# Reading a minibinder interface on a phage protein

The target is a phage protein from Bacillales, possibly a single domain of it.

Target sequence: MTQYIYIASPKELSTGSFGLNPVSSEQPNVFETELDFAHLSFEDNYDPKSKSRFSYSPHFSFEFQVACSFNFLHLKNGLKGNATDDKCMALLYSYIDEALKSNGFVDYFTCWNGEEELLITNKRSIQWADIKTSYDLVLADREFWEITL

The binder is a helical miniprotein of 86 residues.

Starting sequence: SAEEAQSARNLHFLSILPQLIAIIDEAYRERRIYYTDEEIETGLSLIAQLDALLGTVDELYQNEYRFVKAKYLRAKKEGREDLANQ

A model of the two together, with the target as the first chain:
């Protein structure tokens, strides 16, 4: 079962893989360590067949959305992660930081695949300045944040 | 050590898996609804290699591969159906 992170915004969001550290630009699929492979991939909500944007969840009202397959539920309640968790949480923090600098506002939501329509368990408004460390971003299951600069 | 041997098996798997991810990402970047014949031939060859190695790697890589494989095969099937309707 796959845990997803969703981010929605009034403006376009960056897509692709973030954090891949291959041995060289000429060998982009070769990695020296497993940590060098650790990454997050963000896919947008554009359907090339219909040439239109769909919504990942009825909870979103913004047009631009991305999905990332990433499970951080094991880090709940301040549990310490390993080096891969540290890297991926830092990548998530950097992604949201860049999105906020461009857009001023994001919705931030997590759920299990296929549960995007289930009720939000906790909805909060978050000022980005209150996020002190990447691990502050760990959500509970189906927790929904409205984040502003 | 056993940990070094396991890491070597993981890294071998990770020398192949990104190639399949790259096929998916390239089609996505180009907003294509189907794969080229070369991408189909290459993708199926990569899947055969990864399937042969699947039981030898840590579960987190097995799970990522299963996700990537399903994504690739779904896109391949849907692209074939769209071409058949032209």
């Amino acid at each position: 079962m796959t845990q997803y992170i969703y981010i929605a915004s009034p403006k376009e969001l960056s897509t692709g893989s973030f954090g891949l550290n291959p041995v060289s630009s000429e060998q982009p699929n070769v990695f020296e360590t497993e940590l060098d492979f650790a990454h997050l991939s963000f896919e947008d909500n554009y359907d090339p067949k219909s040439k239109s944007r769909f919504s990942y969840s009825p909870h979103f009202s913004f047009e631009f959305q991305v999905a990332c397959s990433f499970n951080f539920l094991h880090l709940k309640n301040g549990l310490k992660g390993n080096a891969t968790d540290d890297k991926c949480m830092a990548l998530l923090y950097s992604y949201i930081d860049e999105a906020l600098k461009s857009n001023g506002f994001v919705d931030y939501f997590t759920c299990w695949n296929g549960e995007e329509e289930l009720l939000i368990t906790n909805k909060r408004s978050i000022q980005w300045a209150d996020i002190k460390t990447s691990y502050d971003l760990v959500l509970a299951d189906r927790e929904f944040w409205e984040i502003t600069l | 050590s056993a940990e070094e041997a396991q890491s070597a098996r993981n890294l071998h798997f990770l020398s192949i898996l990104p190639q399949l991810i790259a096929i998916i990402d390239e089609a996505y970047r180009e907003r294509r609804i189907y794969y080229t014949d070369e991408e189909i031939e290459t993708g199926l060859s990569l899947i055969a290699q990864l399937d042969a190695l699947l039981g030898t790697v840590d579960e987190l890589y097995q799970n990522e591969y299963r996700f990537v494989k399903a994504k690739y095969l779904r896109a391949k099937k849907e692209g074939r159906e769209d071409l058949a309707n032209q």

The site on the target includes a loop running through Asn29 to Thr33, helical residues Glu34 and Phe37, a strand bearing Glu43 and Asp44, and a loop with Tyr46, Pro48 and Lys49. All structures and binding changes here are computed, with none measured in a laboratory. Each variant is made from the running best and compared with it, beginning with the starting design.

## R31F

Arg31, in a binder loop, forms a salt bridge with target Asp44 and rests against Tyr46, near the like-charged Arg53. What happens with phenylalanine here?

The modelled interaction gets much weaker. The ring still meets target Tyr46, but the salt bridge is gone, suggesting that polar bonding matters more here than relief from repulsion.

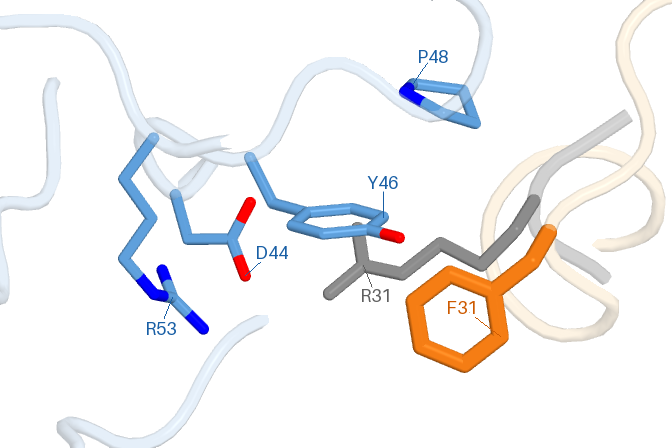
R31F, with the old side chain gray, the new one orange, and target Asp44, Tyr46, Pro48 and Arg53 blue. Each close-up shows one of several predicted models, with close polar atoms joined by dashes; the description keeps to bonds found in a majority of the models.

## I33R

The binder's loop residue Ile33 lies against target Pro48 and Lys49. How does arginine fare in its place?

This variant is a far poorer predicted binder. Arginine touches the same residues but puts a positive charge beside target Lys49, which also loses its packing with binder Asp82. Repulsion is a likely cause.

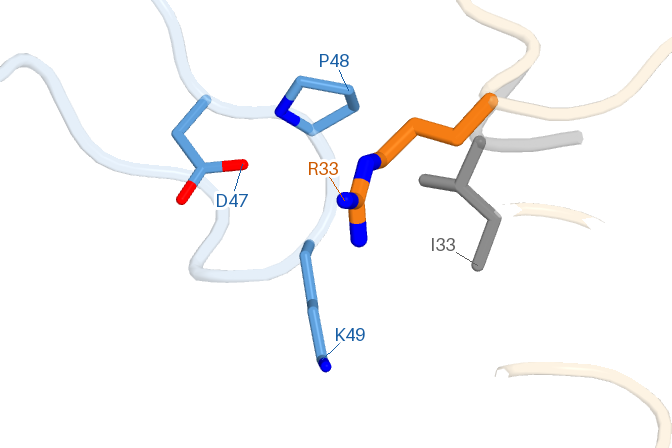
I33R beside target Asp47, Pro48 and Lys49.

## L17I

Leu17, in the binder's first helix, only grazes target Phe37. What does its isomer, isoleucine, do?

It is predicted to weaken binding greatly. Isoleucine packs against Phe37, but among other shifts, binder Tyr61 leaves that ring and binder Ser7 loses its hydrogen bond to target Glu34. Branching next to the backbone may disturb how the helix sits.

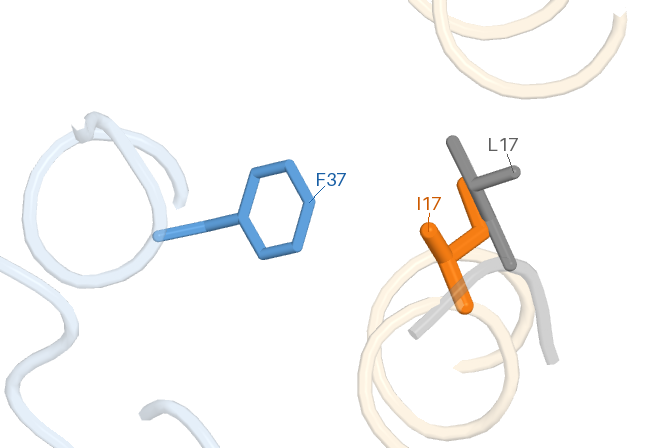
L17I beside target Phe37.

## L11V

On the same helix, Leu11 lies across target Glu32, Thr33 and Glu34. What follows from shortening it to valine?

The mutation is predicted to be deleterious. Valine keeps only the Thr33 contact, so leucine's reach probably matters.

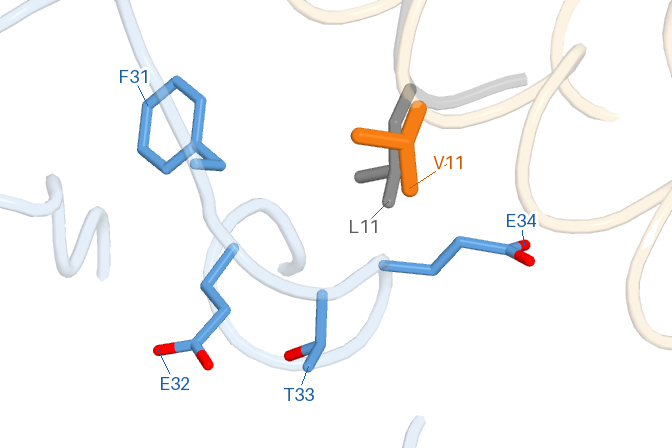
L11V with target Phe31, Glu32, Thr33 and Glu34.

## L17M

Return to binder Leu17, at the edge of target Phe37. What if it becomes methionine?

Predicted binding is about the same, and the starting design remains the running best. Methionine settles against Phe37, its flexible, unbranched chain perhaps fitting more easily than isoleucine's.

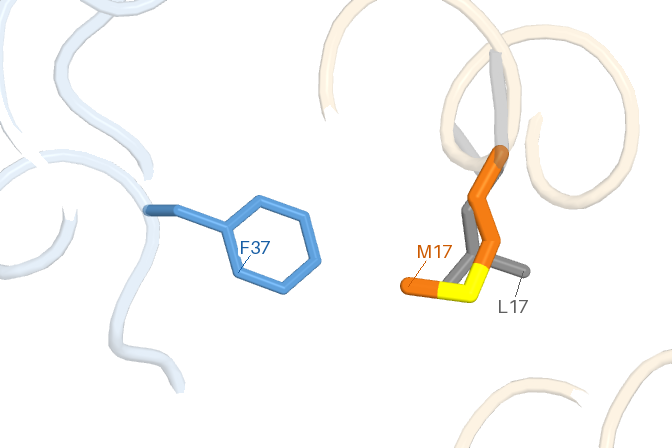
L17M beside target Phe37.

## P18A

Pro18 sits within the binder's first helix, touching target Asn29, Phe31 and Phe37. What would you expect from alanine?

It is predicted to strengthen binding, and P18A joins the running best. Alanine keeps the Asn29 and Phe31 contacts. Binder Leu11 now reaches target Phe31, binder Leu17 meets Phe37, and binder Ser15 bonds to Asn29's backbone, although some contacts disappear elsewhere. Proline lacks a backbone hydrogen-bond donor, so replacing it plausibly lets the helix sit better.

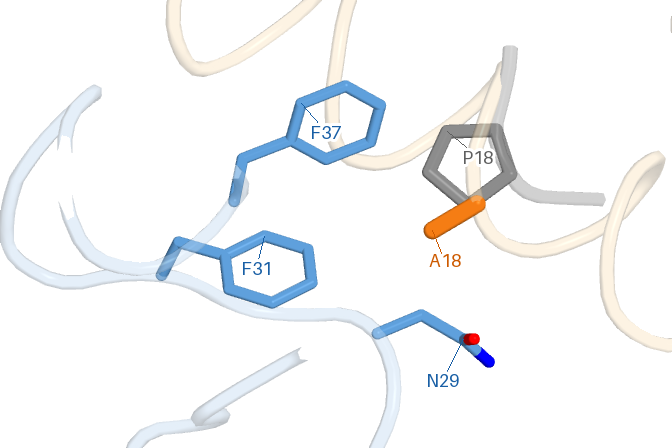
P18A with target Asn29, Phe31 and Phe37.

## K71N

Lys71, in the binder's third helix, makes a salt bridge with target Glu43. How does a change to asparagine play out?

It is predicted to be neutral. Asparagine makes no lasting target contact, so this bridge appears dispensable.

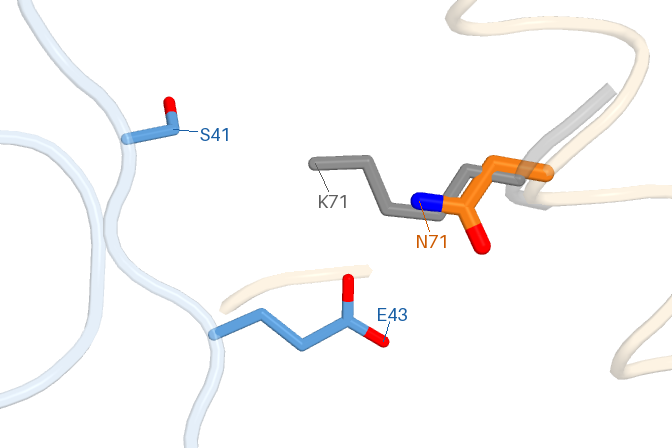
K71N near target Ser41 and Glu43.

## Q19T

Gln19, in the binder's first helix, leans on target Asn29. What does threonine bring?

The modelled interaction is about as strong as before. Threonine hydrogen-bonds to Asn29, possibly trading one modest contact for another.

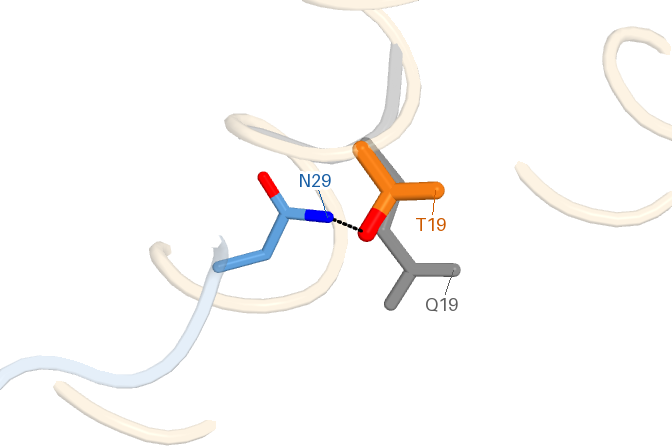
Q19T beside target Asn29.

## I33L

In the running best, binder Ile33 touches target Pro48. What happens with leucine?

Predicted binding hardly changes. Leucine contacts both Pro48 and Lys49, as arginine does, but without a charge, which supports the repulsion explanation for I33R.

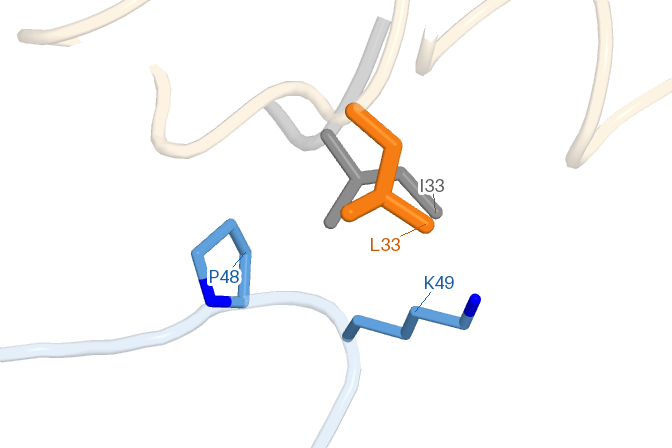
I33L with target Pro48 and Lys49.

## R31Y

Binder Arg31 now forms salt bridges with target Glu12 and Asp44 while resting on Tyr46. How does tyrosine compare?

The variant is a comparable predicted binder. Tyrosine stays against Tyr46 and hydrogen-bonds to Glu12. Its hydroxyl may supply the polar link that phenylalanine lacks, though the two variants also differ at binder position 18.

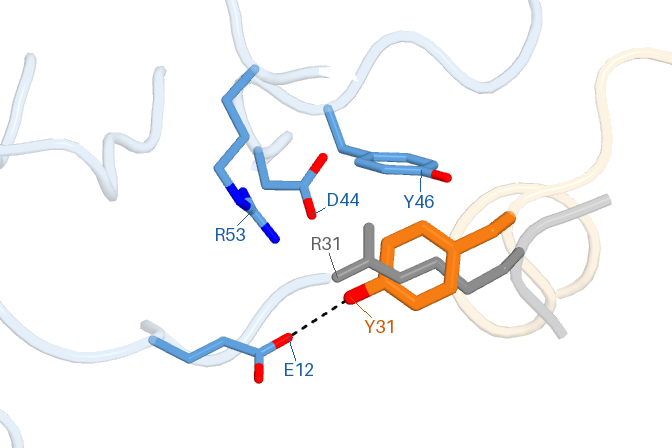
R31Y among target Glu12, Asp44, Tyr46 and Arg53.

## Q19A

What if binder Gln19, lying against target Asn29, is trimmed to alanine?

The predicted effect is neutral. Alanine scarcely reaches Asn29, suggesting that this side chain contributes little.

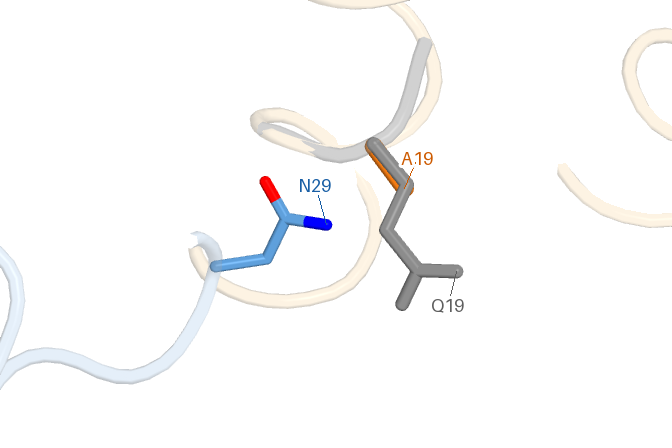
Q19A beside target Asn29.

## Y61F

Tyr61, in the binder's third helix, both packs against and hydrogen-bonds to target Glu34. What comes of removing its hydroxyl?

Modelled binding holds steady. Phenylalanine keeps the packing without the bond, so the hydroxyl seems optional.

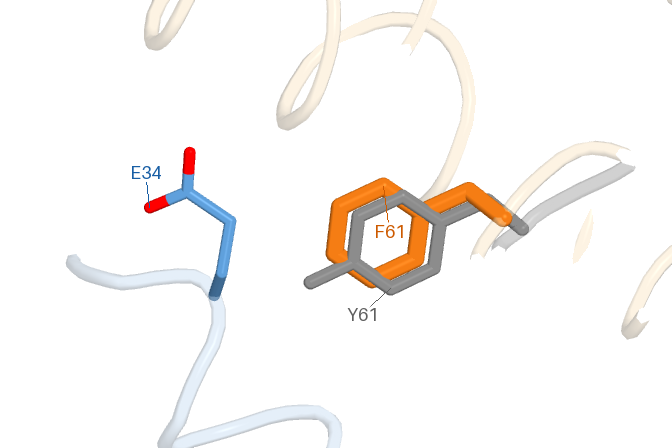
Y61F beside target Glu34.

## E64M

Further along that helix, Glu64 touches target Phe37 and hydrogen-bonds to His39. How does methionine do?

Predicted binding stays much the same. Methionine loses the bond and only brushes Phe37, so neither contact looks essential.

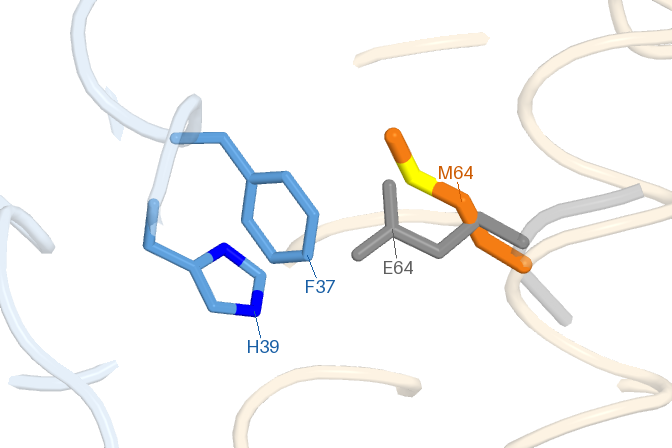
E64M with target Phe37 and His39.

## Y28N

Tyr28, late in the binder's first helix, lies against target Glu43 and hydrogen-bonds to it. What does the smaller asparagine do?

The modelled interaction gets stronger, and Y28N is carried forward with P18A. Asparagine has no stable contact with the target, so the contacts do not explain the gain.

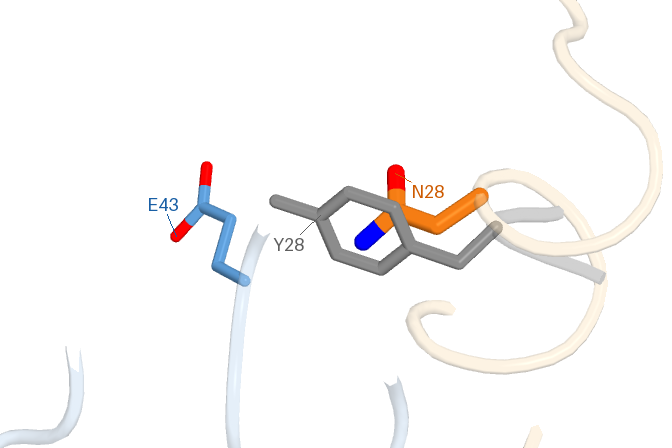
Y28N near target Glu43.

## N28R

Binder Asn28 has no steady partner on the target. What if it becomes arginine, near the acidic strand?

This is predicted to be neutral. Arginine rests against target Glu43 without forming a salt bridge, so its charge may add little.

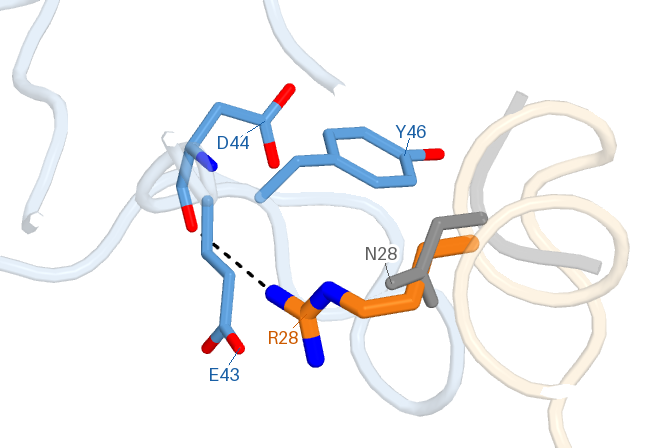
N28R with target Glu43, Asp44 and Tyr46.

## F67L

Phe67, in the binder's third helix, contacts the target's strand residues Tyr4 and Ser69. What results from leucine?

The variant is a similar predicted binder. Leucine merely skims target Thr2 and Ser69, suggesting that this patch is peripheral.

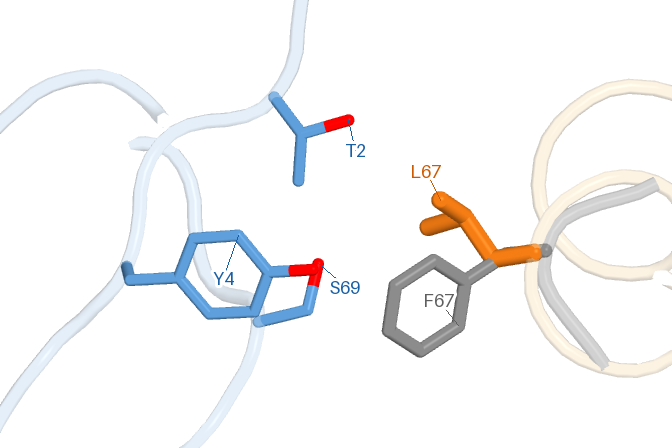
F67L near target Thr2, Tyr4 and Ser69.

## N28Q

What about lengthening binder Asn28, which lacks a lasting target contact, to glutamine?

Predicted binding is essentially unchanged. Glutamine touches target Glu43 and hydrogen-bonds to Asp44's backbone, gains perhaps offset by the cost of ordering a flexible chain.

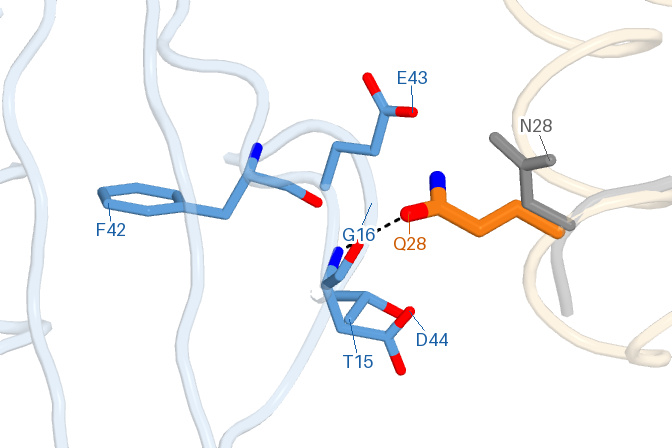
N28Q with target Thr15, Gly16, Phe42, Glu43 and Asp44.

## S7N

Ser7, early in the binder's first helix, hydrogen-bonds to target Glu34. How does asparagine fare?

The modelled interaction is about as strong. Asparagine makes only glancing contact with Glu34, whose other binder partners, Asn10 and Tyr61, may suffice.

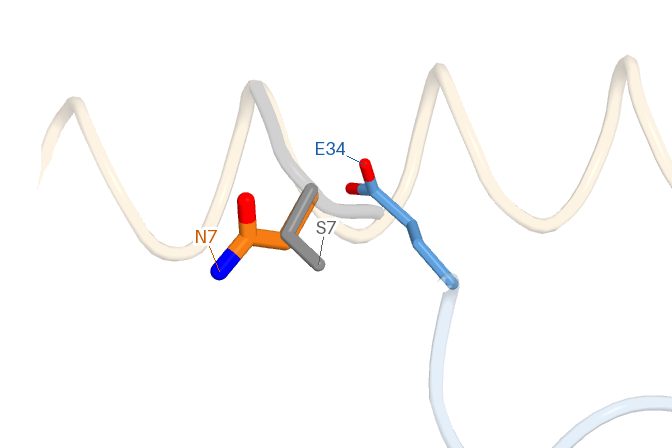
S7N beside target Glu34.

## The overall best: P18A+Y28N

The design carrying P18A+Y28N is a far better predicted binder than the start, and its interface is modelled with confidence.

Final sequence: SAEEAQSARNLHFLSILAQLIAIIDEANRERRIYYTDEEIETGLSLIAQLDALLGTVDELYQNEYRFVKAKYLRAKKEGREDLANQ

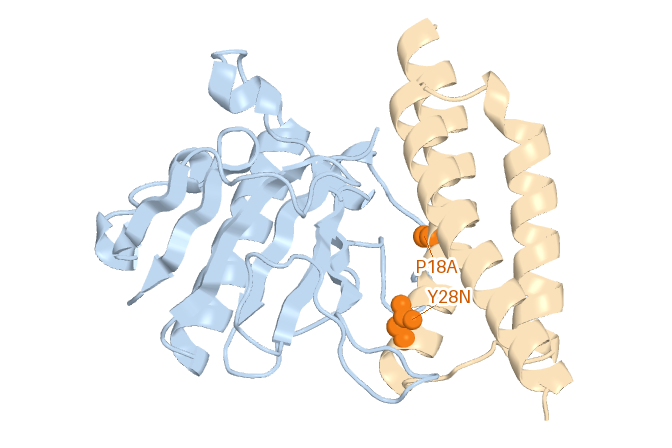
The final complex, with the target pale blue, the binder pale orange, and the side chains of P18A+Y28N as orange spheres.

So what does this target want? The predictions favor a first helix that lays nonpolar side chains along the target from Asn29 to Phe37. Binder Leu11 spans target Phe31 to Glu34, while binder Leu14, Leu17 and Ile21 gather around Phe37. Alanine is preferred to proline at binder position 18, and leucine or methionine suits 17. Binder Asn10 and Asp25 add hydrogen bonds to target Glu34 and Ser17, respectively, though no variant tests them.

Further along the binder, the predictions favor asparagine over tyrosine at 28, with glutamine and arginine comparable to asparagine. Position 31 suits arginine or tyrosine, which lie against target Tyr46 and also bond to an acidic residue, and 33 suits isoleucine or leucine. Binder positions 7, 19, 61, 64, 67 and 71 tolerate the single mutations tried.

The predictions argue against valine at 11, isoleucine at 17, phenylalanine at 31, and a positive charge at 33 beside the target's Lys49.